Side-chain substitutions in a nanobody directed at UPF0235 protein SCALIN_C03_0099

The target was UPF0235 protein SCALIN_C03_0099 from Planctomycetota.

Target sequence: MININAVKDGIVVSVKVQPNASKERVVGEYADQIKIAVTVAPEKGKANKAVVKVLSQWLGIKNSDIQIISGETSRDKKVFIRNINEEDFSRIKI

Starting nanobody, numbered sequentially along the chain: QVQLQESGGGLVQAGGSLRLSCAASGYTIEDSPNGWYRQAPGKEREFVAAILPAGSTYYADSVKGRFTISRDNAKNTVYLQMNSLKPEDTAVYYCAALKGAGGKDDYWGQGTQVTVSS

Predicted starting complex, target first:
Amino acid sequence: MININAVKDGIVVSVKVQPNASKERVVGEYADQIKIAVTVAPEKGKANKAVVKVLSQWLGIKNSDIQIISGETSRDKKVFIRNINEEDFSRIKI
Amino acid sequence: QVQLQESGGGLVQAGGSLRLSCAASGYTIEDSPNGWYRQAPGKEREFVAAILPAGSTYYADSVKGRFTISRDNAKNTVYLQMNSLKPEDTAVYYCAALKGAGGKDDYWGQGTQVTVSS
């Protein structure tokens, strides 16, 4: 079950990054994290931009409403997502 | 043009306190997440604390209960109150405005040195 922290104007979720994948996509749950596959090598900045893009497309939320707040150089990231609440997010199939 | 300027660093004995300030210009600090990050010699830069647009805060486990991030929107300034400092907290501390997707358009200050002596 994904750990979702509700905040006043959105949610914070934990993400696990799988680099060097054949396709960019939401893979599924990984423990309490959302596992996201990206096609880029685990180079500074490239995986982070791909993570935001995948989340934006999956949730229908603008890139500018998605920020990585911790784990910039780590496969384990905390991501702030604006303009979605915990209830609506937890109804989304992975 | 976005500018961030840190101040308040220095030398302090273990157990002591420091308050860092990050004065921002060229944007409104409550429009995006703001954070503090630190880099010790020979290590990658690591997350310390963040304050989200609506005021919620997040902390690295290593600083929870000792550090407090805050802001003064009227002064367009973000703060980091650091209590119970340890030698392991020695680093250059950077403030950041997290405005871009994936870090590319984020803005960073030049950093302020914090040195904690035993």
């Amino acid at each position: 079950m994904i750990n979702i922290n509700a905040v006043k104007d959105g949610i914070v979720v934990s993400v696990k990054v799988q680099p060097n994948a054949s396709k960019e996509r939401v893979v599924g749950e990984y423990a309490d994290q959302i596992k996201i596959a990206v096609t880029v090598a685990p180079e500074k900045g490239k995986a982070n931009k791909a993570v935001v893009k995948v989340l934006s497309q999956w949730l229908g939320i603008k890139n500018s409403d998605i920020q990585i707040i911790s784990g910039e150089t780590s496969r384990d990231k905390k991501v702030f997502i604006r303009n979605i609440n915990e209830e609506d997010f937890s109804r989304i199939k992975i | 043009q976005v500018q961030l300027q840190e101040s308040g660093g220095g030398l302090v004995q273990a157990g002591g306190s420091l308050r860092l300030s990050c004065a921002a210009s060229g944007y409104t600090i409550e429009d995006s997440p703001n954070g503090w990050y630190r880099q010790a010699p020979g290590k990658e830069r690591e997350f310390v604390a963040a304050i989200l647009p609506a005021g919620s805060t997040y902390y690295a486990d290593s600083v929870k209960g000792r550090f407090t991030i805050s802001r003064d929107n009227a002064k367009n300034t973000v703060y980091l109150q650091m209590n119970s400092l340890k030698p392991e907290d020695t680093a250059v501390y950077y403030c950041a405005a997290l405005k871009g997707a994936g870090g590319k358009d984020d803005y960073w200050g030049q950093g302020t040195q914090v040195t904690v002596s035993s």

All structures and binding effects described here are model predictions, and none is an experimental finding.

1. Substituting Ser56 to Ala and Tyr58 to Met in CDR2 gave, by the model's reckoning, a far stronger binder than the starting design. Ala56 still lay against target Val7, and Met58 against target Val12 and Ile69. Losing a hydroxyl and exchanging a rigid ring for a flexible chain may have suited this aliphatic patch. Elsewhere, binder Pro33, Glu44 and Leu98 gained contacts with target Ile69, Lys44 and Gln67, respectively, while binder Ala101 loosened from target Val52. The pair became the baseline.

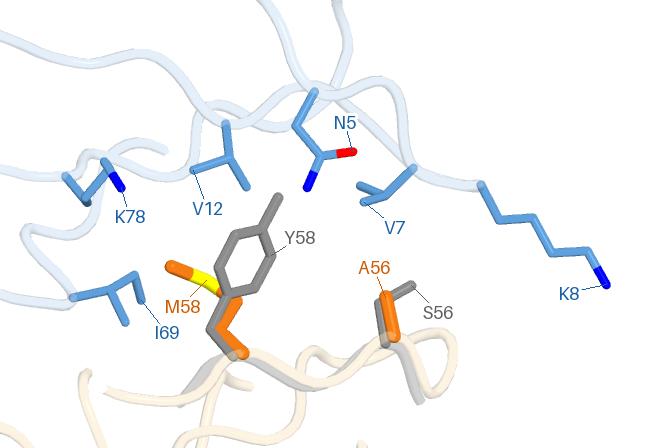
Ser56 to Ala and Tyr58 to Met near target Val7, Val12 and Ile69, with old side chains gray, new ones orange and target residues blue. The close-ups each come from a single predicted structure, whose polar contacts are dashed; the text follows the consensus of the predictions, so the two can differ.

2. For Ala56 to Trp with Gly102 to Arg, the predicted outcome was much looser binding than the baseline's. Trp56 reached only target Val7, as alanine had. In CDR3, Gly102 had grazed target Asn48, Lys49 and Val52, whereas arginine found no stable partner. Binder Ala101 regained target Val52, but binder Glu44 lost its salt bridge to target Lys44, and binder Arg45 now lay near that like charge, a possible source of the penalty.

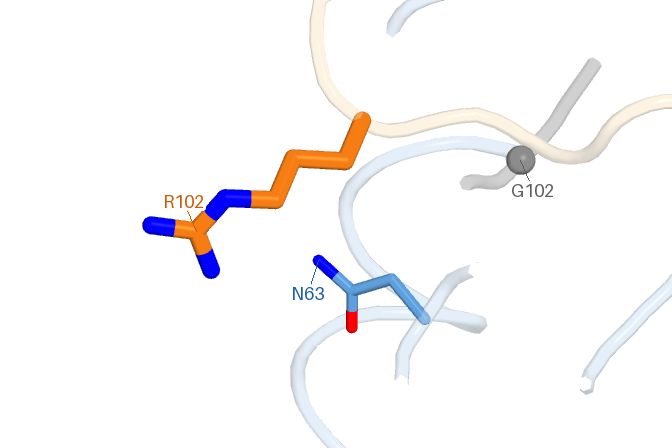
Gly102 to Arg with target Asn63, the old binder superimposed on the new pose.

3. Once Pro53 to Ser and Gly102 to His were made, the nanobody was expected to grip far more loosely than the baseline. Pro53 in CDR2 had rested on target Phe80 and Arg82. Serine offers less nonpolar surface there, and histidine may have crowded the CDR3 loop, but the variant could not be placed reliably, leaving both ideas unconfirmed.

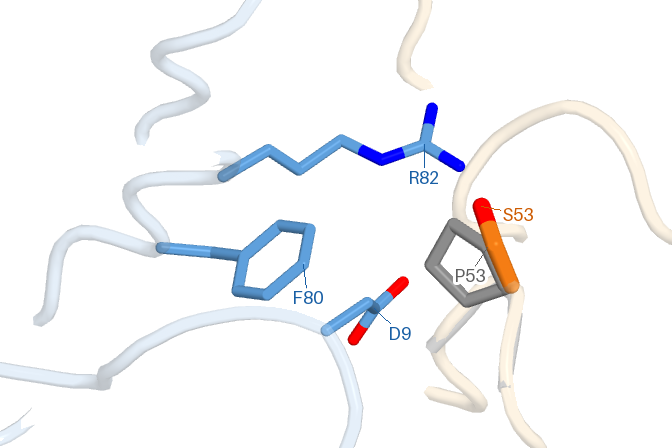
Pro53 to Ser near target Phe80 and Arg82, overlaid on the baseline pose.

4. The model judged the variant with Pro53 to Asp and Ala54 to Asn far weaker than the baseline. No dependable binding geometry emerged. Aspartate could in principle pair with target Arg82, but Ala54 had lain against target Lys8 and Asp9, so the new carboxylate may also have faced a nearby negative charge.

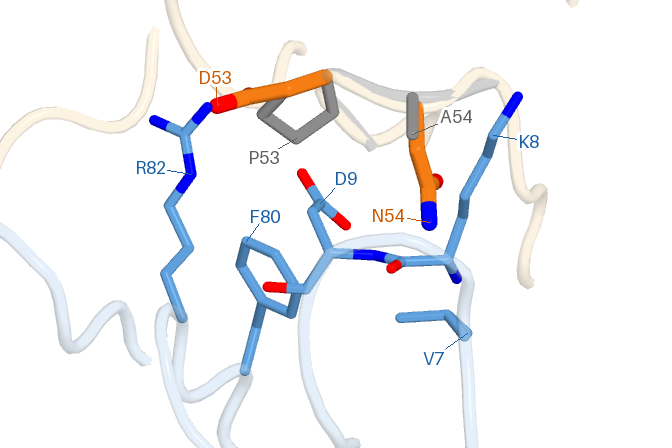
Pro53 to Asp and Ala54 to Asn near target Lys8, Asp9 and Arg82, overlaid on the baseline pose.

5. With Ala50 to Phe and Met58 to Leu, binding was predicted to be much looser than in the baseline. Ala50 in CDR2 had only brushed target Ile69, while Met58 covered target Val12 and Ile69. The new pose was uncertain, but a phenyl ring may have lacked room, or branched leucine may have fitted less well than methionine.

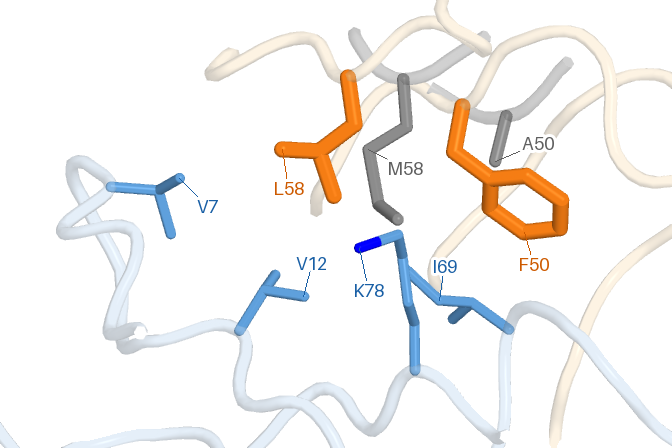
Ala50 to Phe and Met58 to Leu near target Val12 and Ile69.

6. After Pro53 to Arg and Leu98 to Phe, the expected grip fell far below the baseline's. Arginine put a positive charge at a position facing target Arg82, and phenylalanine enlarged a CDR3 side chain that had fitted against target Gln67 and Ile69. Repulsion and crowding were both plausible, although no trustworthy structure was obtained.

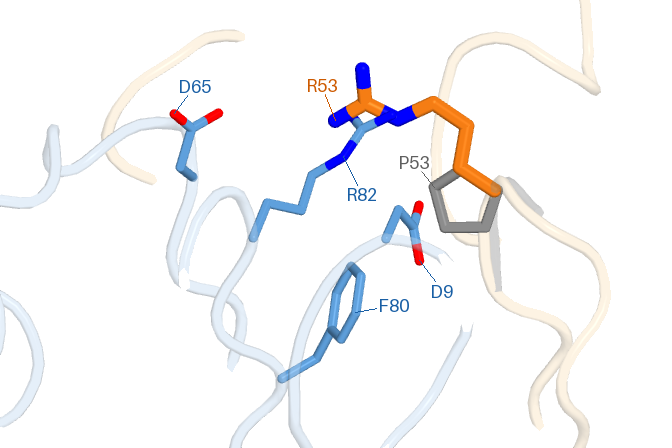
Pro53 to Arg near target Phe80 and Arg82, overlaid on the baseline pose.

7. Pro53 to Tyr with Lys99 to Asn yielded a far weaker binder than the baseline, in the model's estimate. The complex was poorly defined. Lys99 in CDR3 had made only glancing contact with target Ser64 and Gln67, so suspicion fell more readily on tyrosine's bulk beside target Phe80 and Arg82.

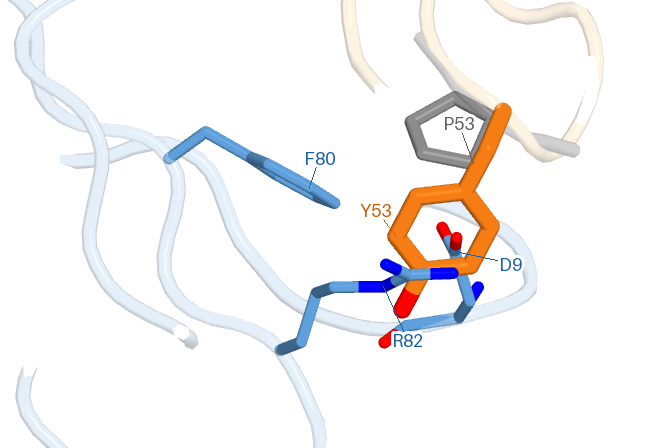
Pro53 to Tyr near target Phe80 and Arg82, overlaid on the baseline pose.

8. The prediction for Leu52 to Val with Leu98 to Gly was much looser binding than the baseline's. Leu52 in CDR2 had packed against target Val7 and Phe80, and Leu98 against target Gln67 and Ile69. Shortening one side chain and deleting the other probably stripped hydrophobic packing from the target's strands, and the variant had no well-determined pose.

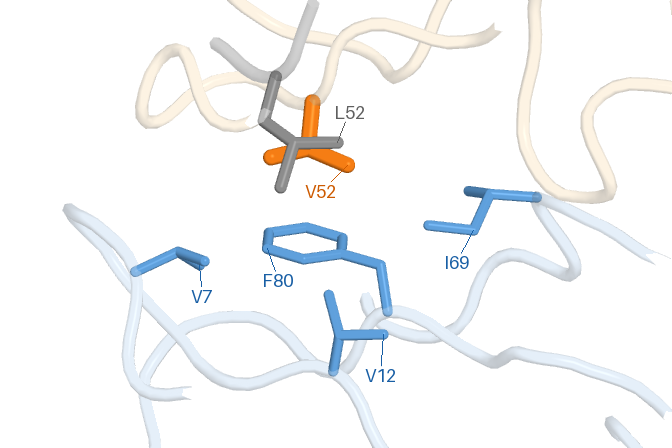
Leu52 to Val near target Val7 and Phe80.

9. Once Pro33 to Glu and Gly102 to Asp were introduced, the nanobody was expected to hold far more loosely than the baseline. Pro33 in CDR1 had nestled against target Gln67, Ile69 and Phe80, a largely nonpolar site where burying a carboxylate would be costly. Any benefit from placing aspartate near target Lys49 went unseen, since the binding mode was unresolved.

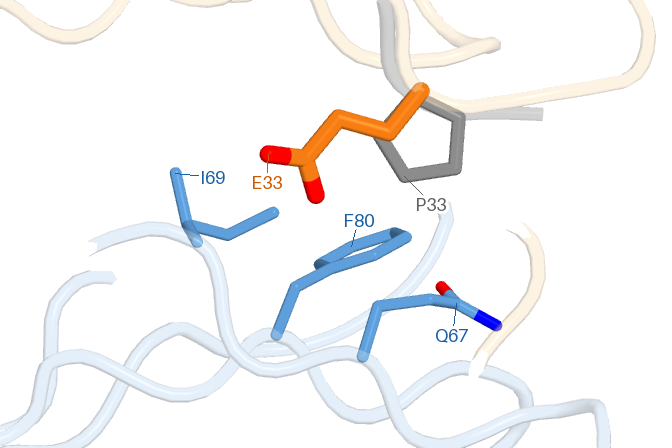
Pro33 to Glu near target Gln67, Ile69 and Phe80, overlaid on the baseline pose.

10. By the model's reckoning, Pro53 to Asn with Ala101 to Tyr made a stronger binder than the baseline. Asn53 gave up proline's packing on target Phe80 but stayed against target Arg82 and hydrogen-bonded to it, while binder Asp31 lost its backbone bond to that arginine. In CDR3, where Ala101 had only skimmed the surface, tyrosine packed against Lys49 and Val52 of the target helix. Binder Leu52 also reached target Ile69. A compact, neutral hydrogen-bond acceptor and a broad ring may both have helped, and the pair was carried into the new baseline.

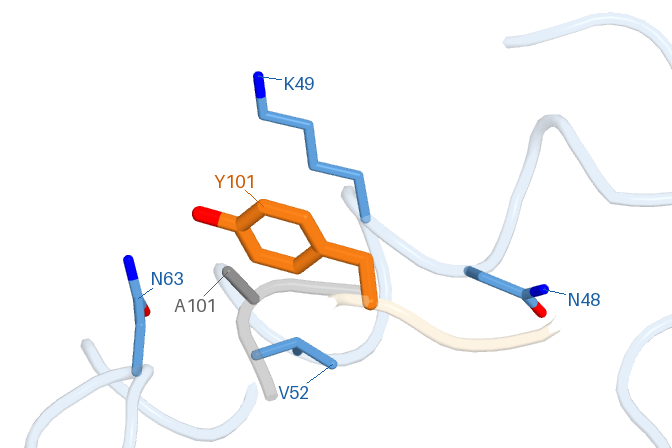
Ala101 to Tyr near target Lys49 and Val52.

11. For Pro33 to Gln with Gly103 to His, the computed outcome was much looser binding than the new baseline's, with no credible pose. Glutamine is uncharged, so this result and round 9 together suggested a need for proline's compact, rigid shape against target Ile69 and Phe80. Gly103 had lightly touched target Asn48 and Glu72, and replacing it may also have disturbed CDR3.

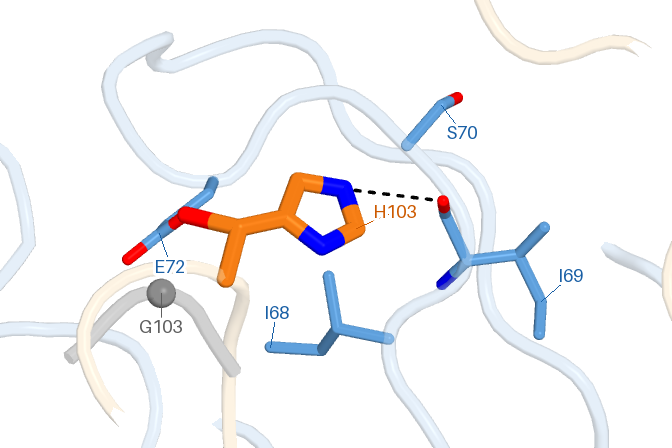
Gly103 to His near target Ser70 and Glu72.

12. With Met58 to Ser and Gly100 to Thr in place, the predicted grip was far looser than the baseline's. Serine was probably too short and polar to cover target Val12 and Ile69. Gly100 had scarcely met target Ile66, but branched threonine could have restricted the CDR3 backbone. The uncertain structure could not distinguish these effects.

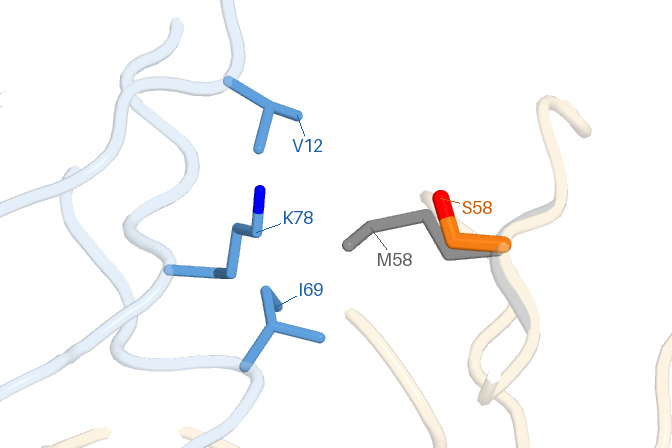
Met58 to Ser near target Val12 and Ile69, overlaid on the baseline pose.

13. The model rated Asn53 to Lys with Gly100 to Leu far weaker than the baseline and settled on no convincing arrangement. Lysine replaced the hydrogen-bond partner of target Arg82 with a like charge, echoing round 6. Leucine again added bulk at a glycine position beside target Ile66.

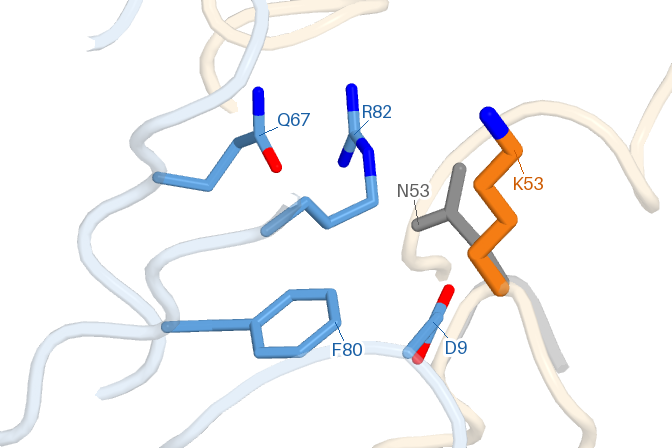
Asn53 to Lys near target Arg82, overlaid on the baseline pose.

14. Leu52 to Lys with Tyr101 to Pro was predicted to bind much more loosely than the baseline. Lysine brought a charge to the position enclosed by target Val7, Ile69 and Phe80, while proline removed the ring lying on target Lys49 and Val52 and constrained the loop. Either could explain why no reliable complex was found.

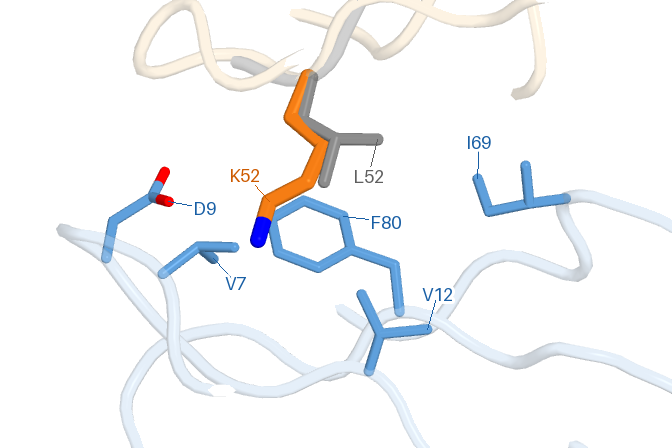
Leu52 to Lys near target Val7, Ile69 and Phe80, overlaid on the baseline pose.

15. Once Leu52 to Phe and Tyr101 to Gly were made, the expected grip was far looser than the baseline's. Phe52 kept leucine's partners and added target Val12, while Gly101 traded the packing on target Lys49 and Val52 for a backbone-to-backbone hydrogen bond with target Asn63. However, binder Pro33 lost target Ile69, and binder Asn53 lost its hydrogen bond to target Arg82. The larger ring may have displaced its neighbors, although the missing tyrosine could equally have mattered.

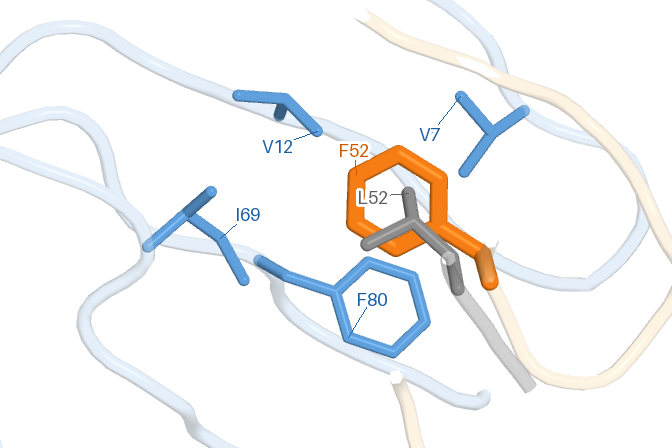
Leu52 to Phe near target Val7, Val12, Ile69 and Phe80.

16. Tyr101 to Gln with Gly102 to Arg gave, according to the model, a far weaker binder than the baseline. The pose was doubtful, but glutamine probably made a poor substitute for the ring on target Lys49 and Val52. Gly102, which now grazed target Asn48 and Glu72, may have been needed for the loop's shape, since every variant replacing it fared badly.

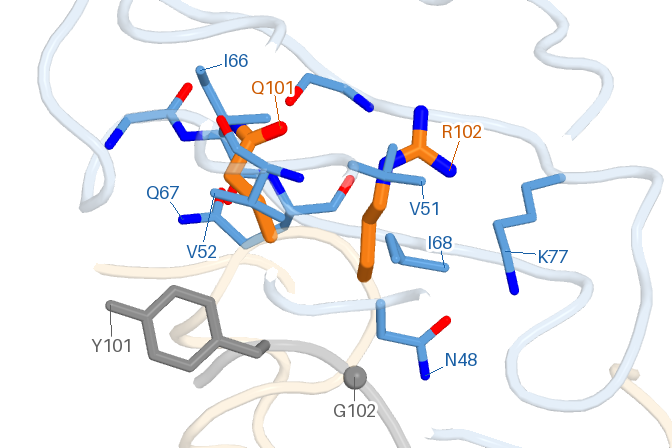
Tyr101 to Gln and Gly102 to Arg near target Asn48 and Val52, overlaid on the baseline pose.

The best design came from round 10 and carried Pro53 to Asn, Ser56 to Ala, Tyr58 to Met and Ala101 to Tyr. It was predicted to bind far better than the starting nanobody, through a confidently modelled interface.

Final sequence: QVQLQESGGGLVQAGGSLRLSCAASGYTIEDSPNGWYRQAPGKEREFVAAILNAGATMYADSVKGRFTISRDNAKNTVYLQMNSLKPEDTAVYYCAALKGYGGKDDYWGQGTQVTVSS

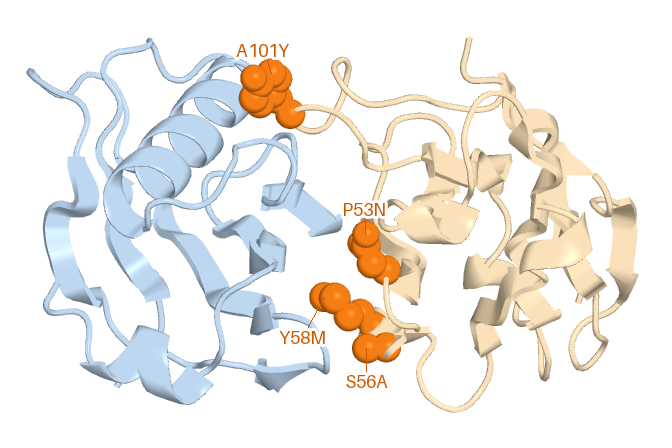
The final complex, with the target pale blue, the binder pale orange and side chains differing from the start as orange spheres.

Because substitutions came in pairs, individual preferences remained inferences. The predictions favored closely fitted nonpolar side chains over the target surface formed by Val7, Val12, Ile69 and Phe80, supplied by binder Pro33, Leu52, Ala56, Met58 and Leu98. Around that core, they favored neutral Asn53 against target Arg82, small Ala54 beside target Lys8 and Asp9, and aromatic Tyr101 on target Lys49 and Val52. The framework contributed without being varied: Tyr37 bonded to the backbone of target Ile69, Phe47 packed against target Ile69 and Ser70, and Glu44 and Arg45 formed salt bridges with target Lys44 and Glu72. The predictions argued against charge or added bulk in the core, shortening its leucines or methionine, charged residues at binder position 53, and replacing the CDR3 glycines at positions 100, 102 and 103.